# Design review: a minibinder against an HK97 gp10 family phage protein

The target was an HK97 gp10 family phage protein from Bacillota.

Target sequence: MKINEVTTEIERALKEYTEDVEQGIEEVIKADVTAAVKELKNTSPKKTGEYAKGWTFKKESTQGEVKYTIYNKTKPQLTHLLEFGHAKRAGGRVAGKPHIAPVEEKLNQQVVQDIEAVIKGGRP

Starting binder sequence: GKPEIVDINFPDGSTFRITIEIDMGIFKVMSRAEYDAAAAKFQREKPKEWDALVKEYWGDKDGKYEPQ

Modelled complex:
């Protein structure tokens, strides 16, 4: 086996490893984001449930980057208002109904833990 | 909220960036004053829609807000 043939085999093996780890990471992140969407549906203020049912996510991929955005598709304009409350016409404020911040903190922690587990486990 | 960003450097020299965020809609990054002004504008321009929204989510059981 010539040195150039060994180098090519090593490069191929490293590329396969990188792809396997990226695949494993995307799988665990999709699961984590899906669980956060479900939790948001449970923690959201509701009476008719239209706002609470509106949580979903989208994935955007480019070379070497992936972005997951969780958003409310039915009532996106209410998200901030419900989380933080609003000023009253007569003065004072109506208190918010926090439902996003605790889910976001938990999601961010879970994602880091799951990525570390994939990298340390070497699994796709 | 603020997006979570994770950068990974692989042994082959490549990199992989992961970004996760929860989108707060049209009121994304606002100061308190900007947010209150936008809400006041909504209240002023569409008062019946505002009152229905407040009743739906803060309701009679929450007892903290009267419809206009």
């Amino acid at each position: 086996m010539k040195i150039n043939e060994v180098t090519t085999e090593i490069e191929r093996a490293l590329k396969e490893y990188t792809e396997d780890v990226e695949q494993g990471i995307e799988e665990v992140i999709k699961a984590d984001v899906t669980a956060a969407v479900k939790e948001l549906k449970n923690t959201s203020p509701k009476k008719t449930g239209e706002y609470a049912k509106g949580w979903t996510f989208k994935k955007e991929s480019t070379q070497g980057e992936v972005k997951y955005t969780i958003y409310n598709k039915t009532k996106p304009q209410l998200t901030h208002l419900l989380e933080f409350g609003h000023a009253k016409r007569a003065g004072g404020r109506v208190a918010g109904k926090p439902h996003i911040a605790p889910v976001e903190e938990k999601l961010n922690q879970q994602v880091v833990q799951d990525i570390e587990a994939v990298i340390k486990g070497g699994r796709p | 909220g603020k997006p979570e960003i994770v950068d990974i450097n692989f042994p082959d020299g490549s990199t992989f960036r992961i970004t996760i965020e929860i989108d707060m809609g049209i009121f994304k990054v606002m100061s308190r004053a900007e947010y209150d002004a936008a809400a006041a504008k909504f209240q002023r321009e569409k008062p019946k829609e505002w009152d229905a929204l407040v009743k739906e989510y803060w309701g009679d059981k929450d007892g903290k807000y009267e419809p206009q």

All structures and binding effects described here were computed, and none was measured.

## The paired strands and the helical face

The first mutant combined P11R, T19W and M24I, and predicted binding was far weaker. Binder P11 had rested on target Y17, T19 had paired its backbone with target V66 and Y68, and M24 had nestled among target T79, H80, E83 and I100. The mutant could not be placed reliably, so the responsible replacement remained unknown.

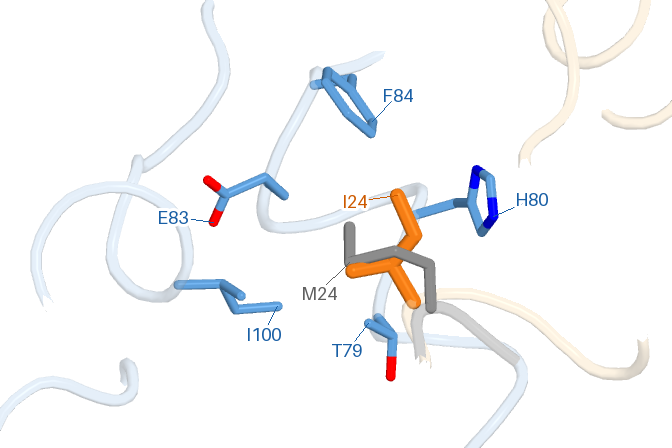
M24I beside target T79, H80, E83, F84 and I100, with the old side chain gray, the new one orange and target residues blue. These views use one predicted model apiece and draw its polar contacts as dashes; the description keeps to bonds found in a majority of the models.

In the model, I22R with Y65L made the binder less sticky toward the target. I22, on the binder's second strand, had lain against target W55, I70, I100 and E104, while loop residue Y65 touched target H86 and V94. No dependable pose emerged. A charge in the largely nonpolar site around position 22 was a plausible cost, though Y65L may have contributed.

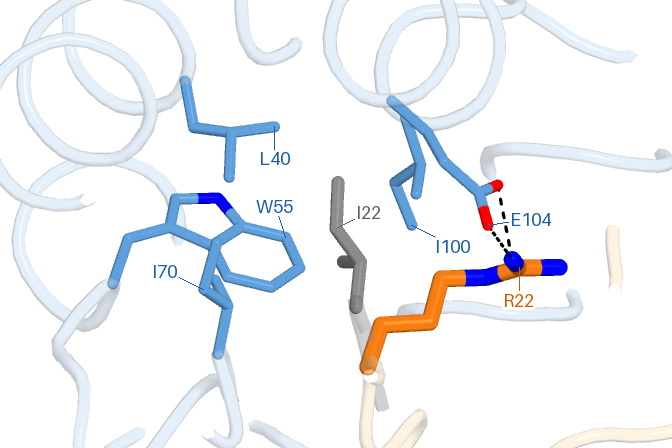
I22R among target L40, W55, I70, I100 and E104.

The computed outcome of D60E was an essentially unchanged complex. Neither acid made a lasting target contact from this spot on the binder's second helix, which probably explained why the extra length mattered little. The starting design was retained.

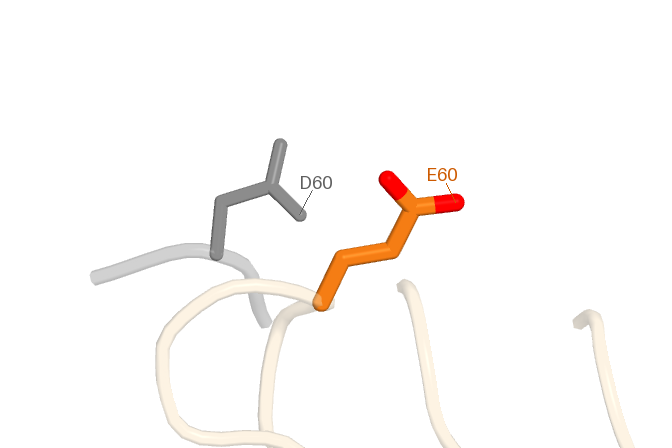
D60E, with the old binder laid onto the new pose and no target residue near enough to draw.

Predicted binding after I8R and D51S was far weaker. I8, on the binder's first strand, had touched target I119, and D51, on its second helix, had formed a salt bridge with target R89. The mutant gave up a hydrophobic side chain and a charge partner at once, and it yielded no trustworthy structure to show which mattered.

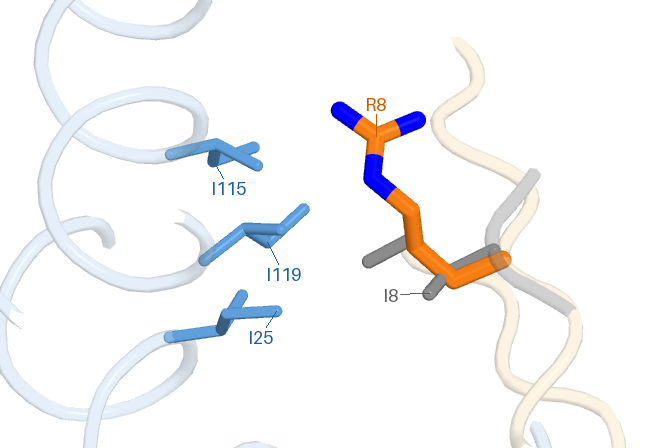
I8R near target I25, I115 and I119.

R32H left the modelled binder about as sticky as before. Arginine on the first helix had pressed against the like charge of target R93, whereas histidine lay against target F84. Trading a possible repulsion for an aromatic contact looked favorable, and the contacts did not explain the lack of gain. R32 stayed.

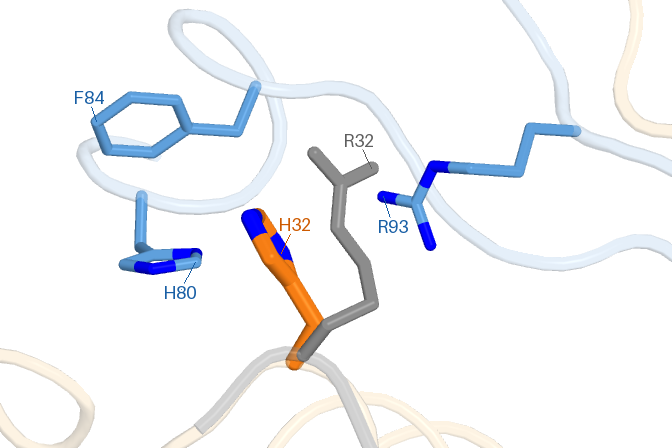
R32H beside target H80, F84 and R93.

The outcome of I22S with E56R was a greatly destabilized complex in the prediction, with no reliable pose. Binder E56 had only grazed target K47 and T48, while I22 had sat against target W55, I70 and I100. Small, polar serine would fill that site poorly. Together with the I22R mutant, this suggested a need for hydrophobic bulk, although neither replacement was tested alone.

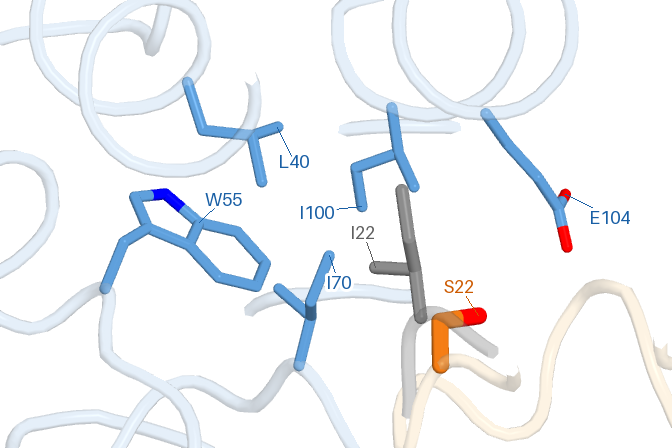
I22S among target L40, W55, I70, I100 and E104.

Binding after E21L, D36I and D62T was computed to be weaker. Binder L21 preserved the backbone hydrogen bonds to target Y68 and I70 but lost glutamate's salt bridge to target K67 and its contact with T69. Binder I36 gave up the bridge to target R93, and position 62 had no persistent contact either way. The lost charge pairs were the likeliest cost, and the starting sequence remained the best design so far.

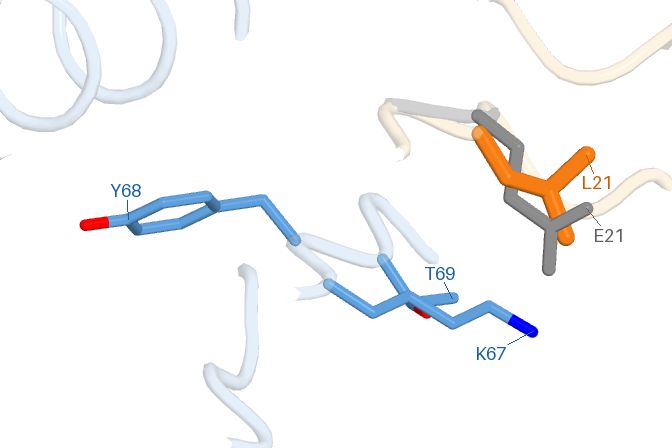
E21L beside target K67, Y68 and T69.

## The second helix and the loop after the strands

D23E, Y57F and G59E together made the binder stickier in the model. Loop position 23 kept its backbone bond to target I70 but left target Y71. On the second helix, Y57 had touched target P45, L78 and L82; phenylalanine, lacking the hydroxyl, lay against target L81, L82, H86 and V94. Binder E59 formed a salt bridge to target K75 where glycine had made no lasting contact.

Elsewhere, binder I22 gained target V103, while binder W58 lost target L81 and L82. Either the repacking or the new charge pair could have helped, and no replacement could be credited alone. All three were carried forward in the best design so far.

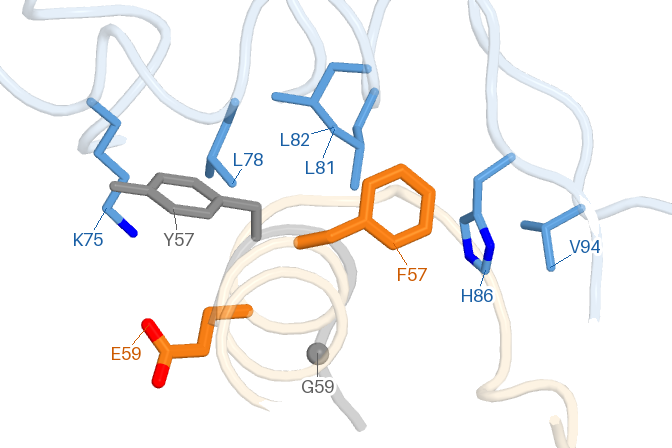
Y57F and G59E near target K75, L78, L81, L82, H86 and V94, with the old binder laid onto the new pose.

The predicted outcome of G1D, I18A and F57Y was a much less stable complex. Binder D1 brought a negative charge close to target E104. On the second strand, I18 had leaned on target I25 and V66, whereas alanine only brushed target I29 and V66. Restoring tyrosine at binder position 57 kept target L81, L82 and H86 but lost V94. Repulsion and thinner packing may both have contributed.

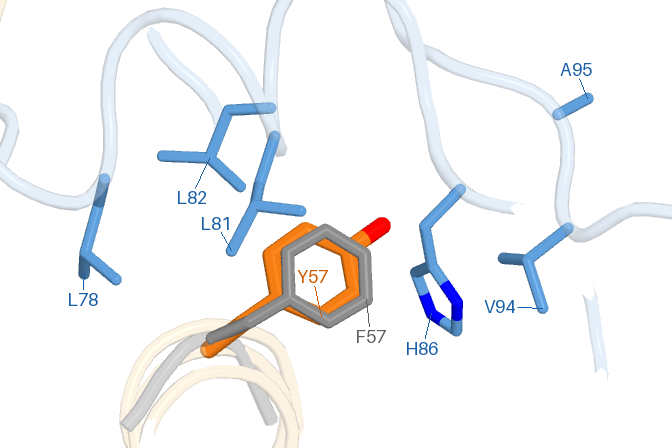
F57Y near target L78, L81, L82, H86, V94 and A95.

Modelled binding after I26P was weaker. Both side chains touched target Q77 from the loop following the binder's second strand, but binder R32 and Y35 lost target F84, even as the second helix picked up contacts. Proline restricts the backbone and may have shifted the neighboring first helix. I26 was kept.

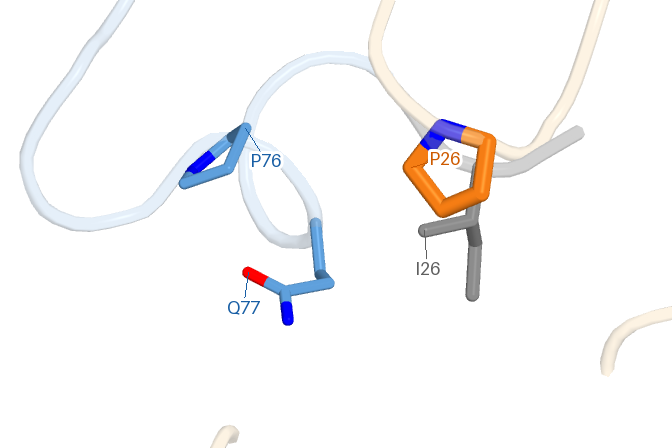
I26P beside target P76 and Q77.

D60V rendered the binder less sticky in the prediction. Although uninvolved at the start, D60 was well engaged in the best design so far: it shared a backbone hydrogen bond with target K47, bonded to target T48, touched target Y51 and formed a salt bridge with target K75. Valine held none of these, consistent with a polar site poorly served by a hydrocarbon side chain.

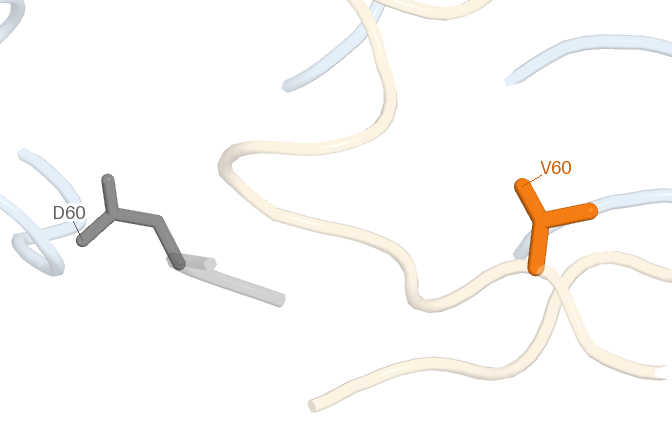
D60V, with the old binder laid onto the new pose and no target residue close enough to show.

The computed outcome of F57M was a more stable complex. Methionine retained target L81, L82 and H86 while letting go of V94. Elsewhere, binder M24, Q43 and E56 gained contacts with target F84, R89 and L78, respectively. A flexible nonpolar chain may have fitted this leucine-rich surface better than a rigid ring, allowing other residues to settle. M57 joined the best design so far.

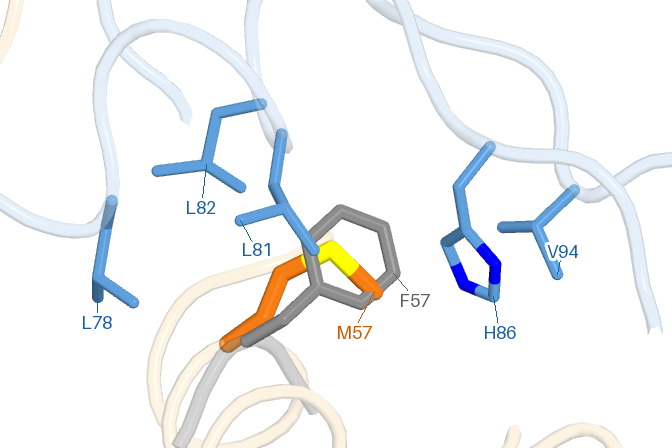
F57M against target L78, L81, L82, H86 and V94.

## The start of the second strand and the end of the second helix

Binding after F16R, R17F and D60S was predicted to be far weaker. Binder F16 had covered target E22, G64, E65 and V66, but arginine only skimmed target T18 and E22. Binder F17 lacked the backbone bonds that R17 had made to target G64 and V66, suggesting a frayed strand pairing. Binder S60 kept only the backbone bond to target K47, losing the other hydrogen bonds and the bridge to target K75. Damage at either site could have accounted for the drop.

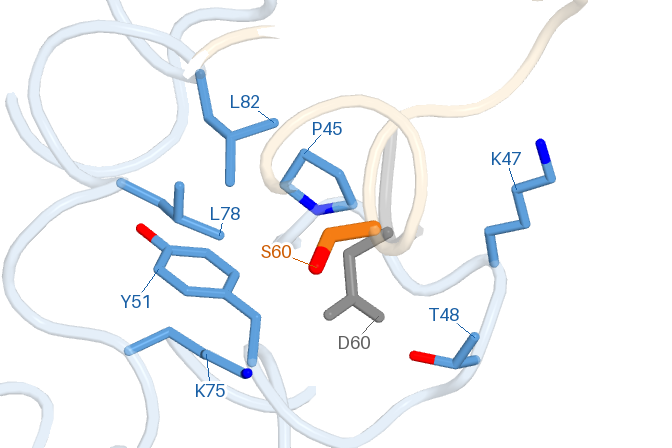
D60S near target P45, K47, T48, Y51, K75, L78 and L82.

D60E, now tried at an engaged position, left the modelled binder about equally sticky. Glutamate lost the salt bridge to target K75 but still hydrogen-bonded to target K47, T48 and G49, and reached the backbone of E50. Binder E56 took up a bridge to K75, perhaps compensating. Either acid seemed to suit this target loop, and D60 stayed.

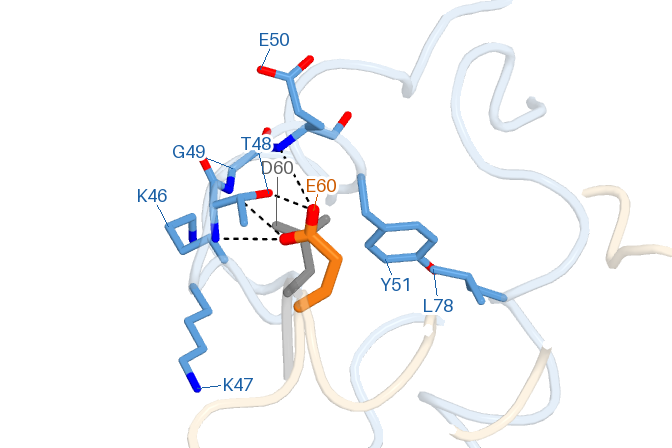
D60E beside target K46, K47, T48, G49, E50, Y51 and L78.

The outcome of F16L with M30V was a predicted stabilization of the complex. Of the phenylalanine's partners, binder L16 kept only target E65. Loop residue M30 had had marginal contact with target H80, and valine made no regular contact. Binder F27 gained target L81 and binder Q68 gained target R89, but other packing was lost, so the contacts did not clearly explain the improvement. Both replacements were carried forward.

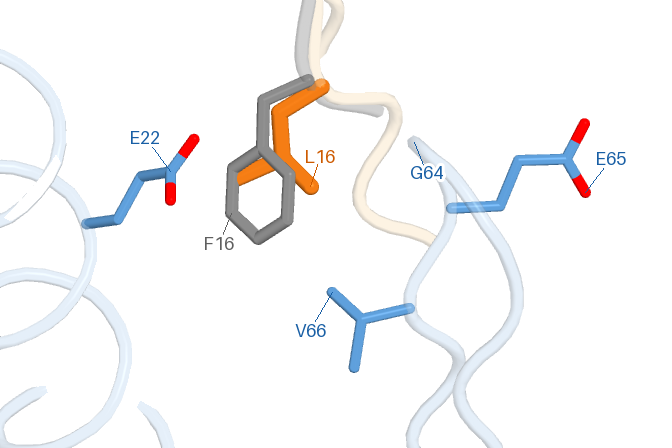
F16L beside target E22, G64, E65 and V66.

## The target loop from H86 to K97

Computed binding after D51L was about the same. Leucine on the binder's second helix gave up the salt bridge to target R89 and found no new partner, and binder Q68 also lost touch with R89. That bridge apparently contributed little, as is common for charge pairs open to water. The replacement was not adopted.

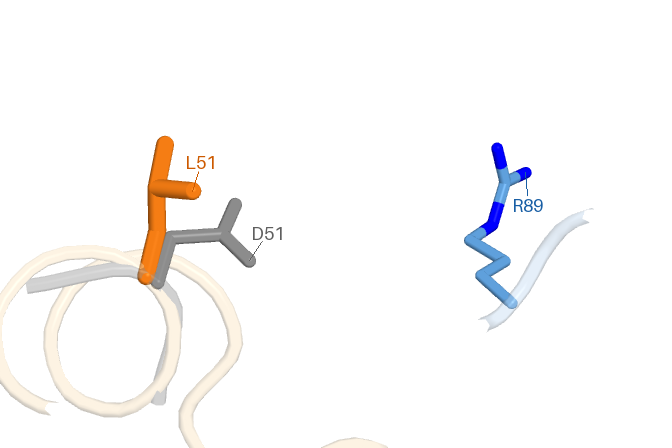
D51L near target R89.

In the model, V54Q made the binder far less sticky. Valine on the second helix had rested against target H86, and glutamine hydrogen-bonded to it instead. Farther away, binder I22 lost target V103 and L107, while binder L53 and M57 gained target L78. The longer polar side chain may have shifted how the binder sat, at a cost the new bond could not repay.

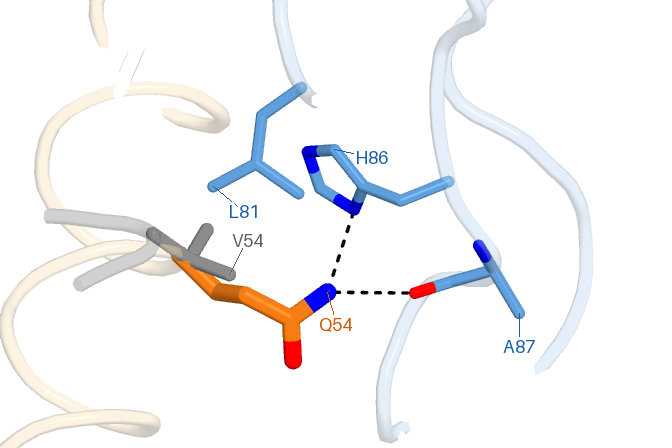
V54Q beside target L81, H86 and A87.

The predicted outcome of D36E with K61Y was a less stable complex. Binder E36 preserved the salt bridge to target R93. Loop residue K61 had hydrogen-bonded to target K47 and A95 while lying along target L82 and V94; tyrosine touched target P45, L82 and K97 but made neither bond. Binder G63 also lost its bond to target K47. These losses pointed toward K61Y, though it was not tested alone.

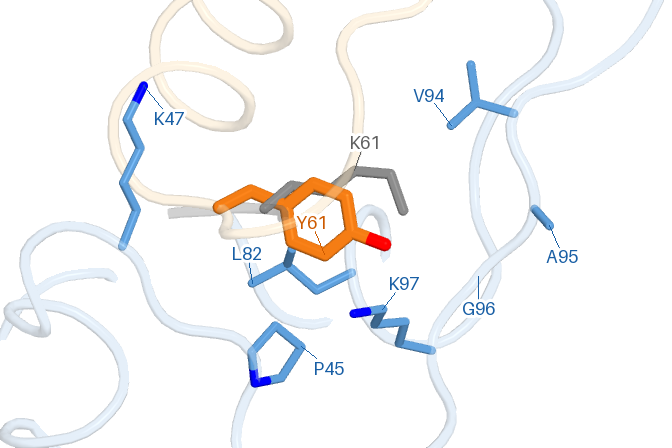
K61Y among target P45, K47, L82, V94, A95, G96 and K97.

## The whole interface

The best design overall was the mutant that added F16L and M30V. It differed from the start by F16L, D23E, M30V, Y57M and G59E, had a confidently modelled interface, and was predicted to bind far better than the starting design.

Final binder sequence: GKPEIVDINFPDGSTLRITIEIEMGIFKVVSRAEYDAAAAKFQREKPKEWDALVKEMWEDKDGKYEPQ

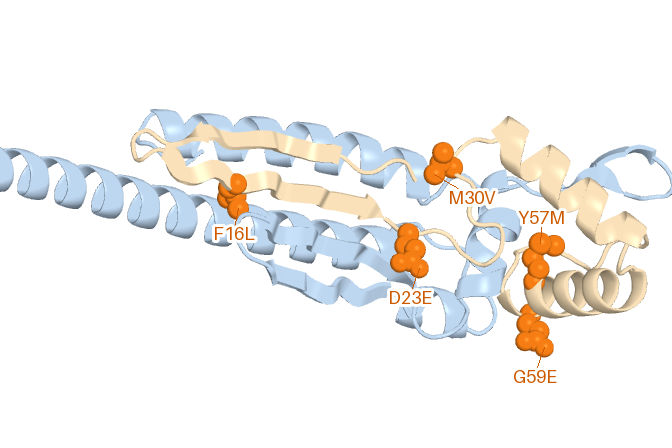
The final complex, with the target pale blue, the binder pale orange and side chains that differ from the start as orange spheres.

The predictions favored a binder strand, positions 17 to 23, paired by its backbone with target G64 to I70. Hydrophobic side chains at binder 18, 20 and 22 met a nonpolar surface that included target I29, I70, I100, L107 and V111, and an acid at 21 met target K67. Mutants that put arginine at binder 8, 16 or 22, or shrank 18 or 22, all fared worse, though each carried other replacements too.

Against target L81, L82 and H86, the predictions favored nonpolar side chains on the second helix: valine over glutamine at 54, and methionine over phenylalanine at 57, each shown by a single replacement. They also favored acids at the end of that helix, facing target K47 to Y51 and K75. Once engaged, binder position 60 accepted aspartate or glutamate and did worse with valine, while the support for E59 came only from a combined mutant.

Among the remaining charges, the acid at binder 51 appeared dispensable, whereas an acid at 36 and lysine at 61 seemed safer kept. The replacements that the predictions most directly argued against were proline at binder 26, valine at 60 and, above all, glutamine at 54.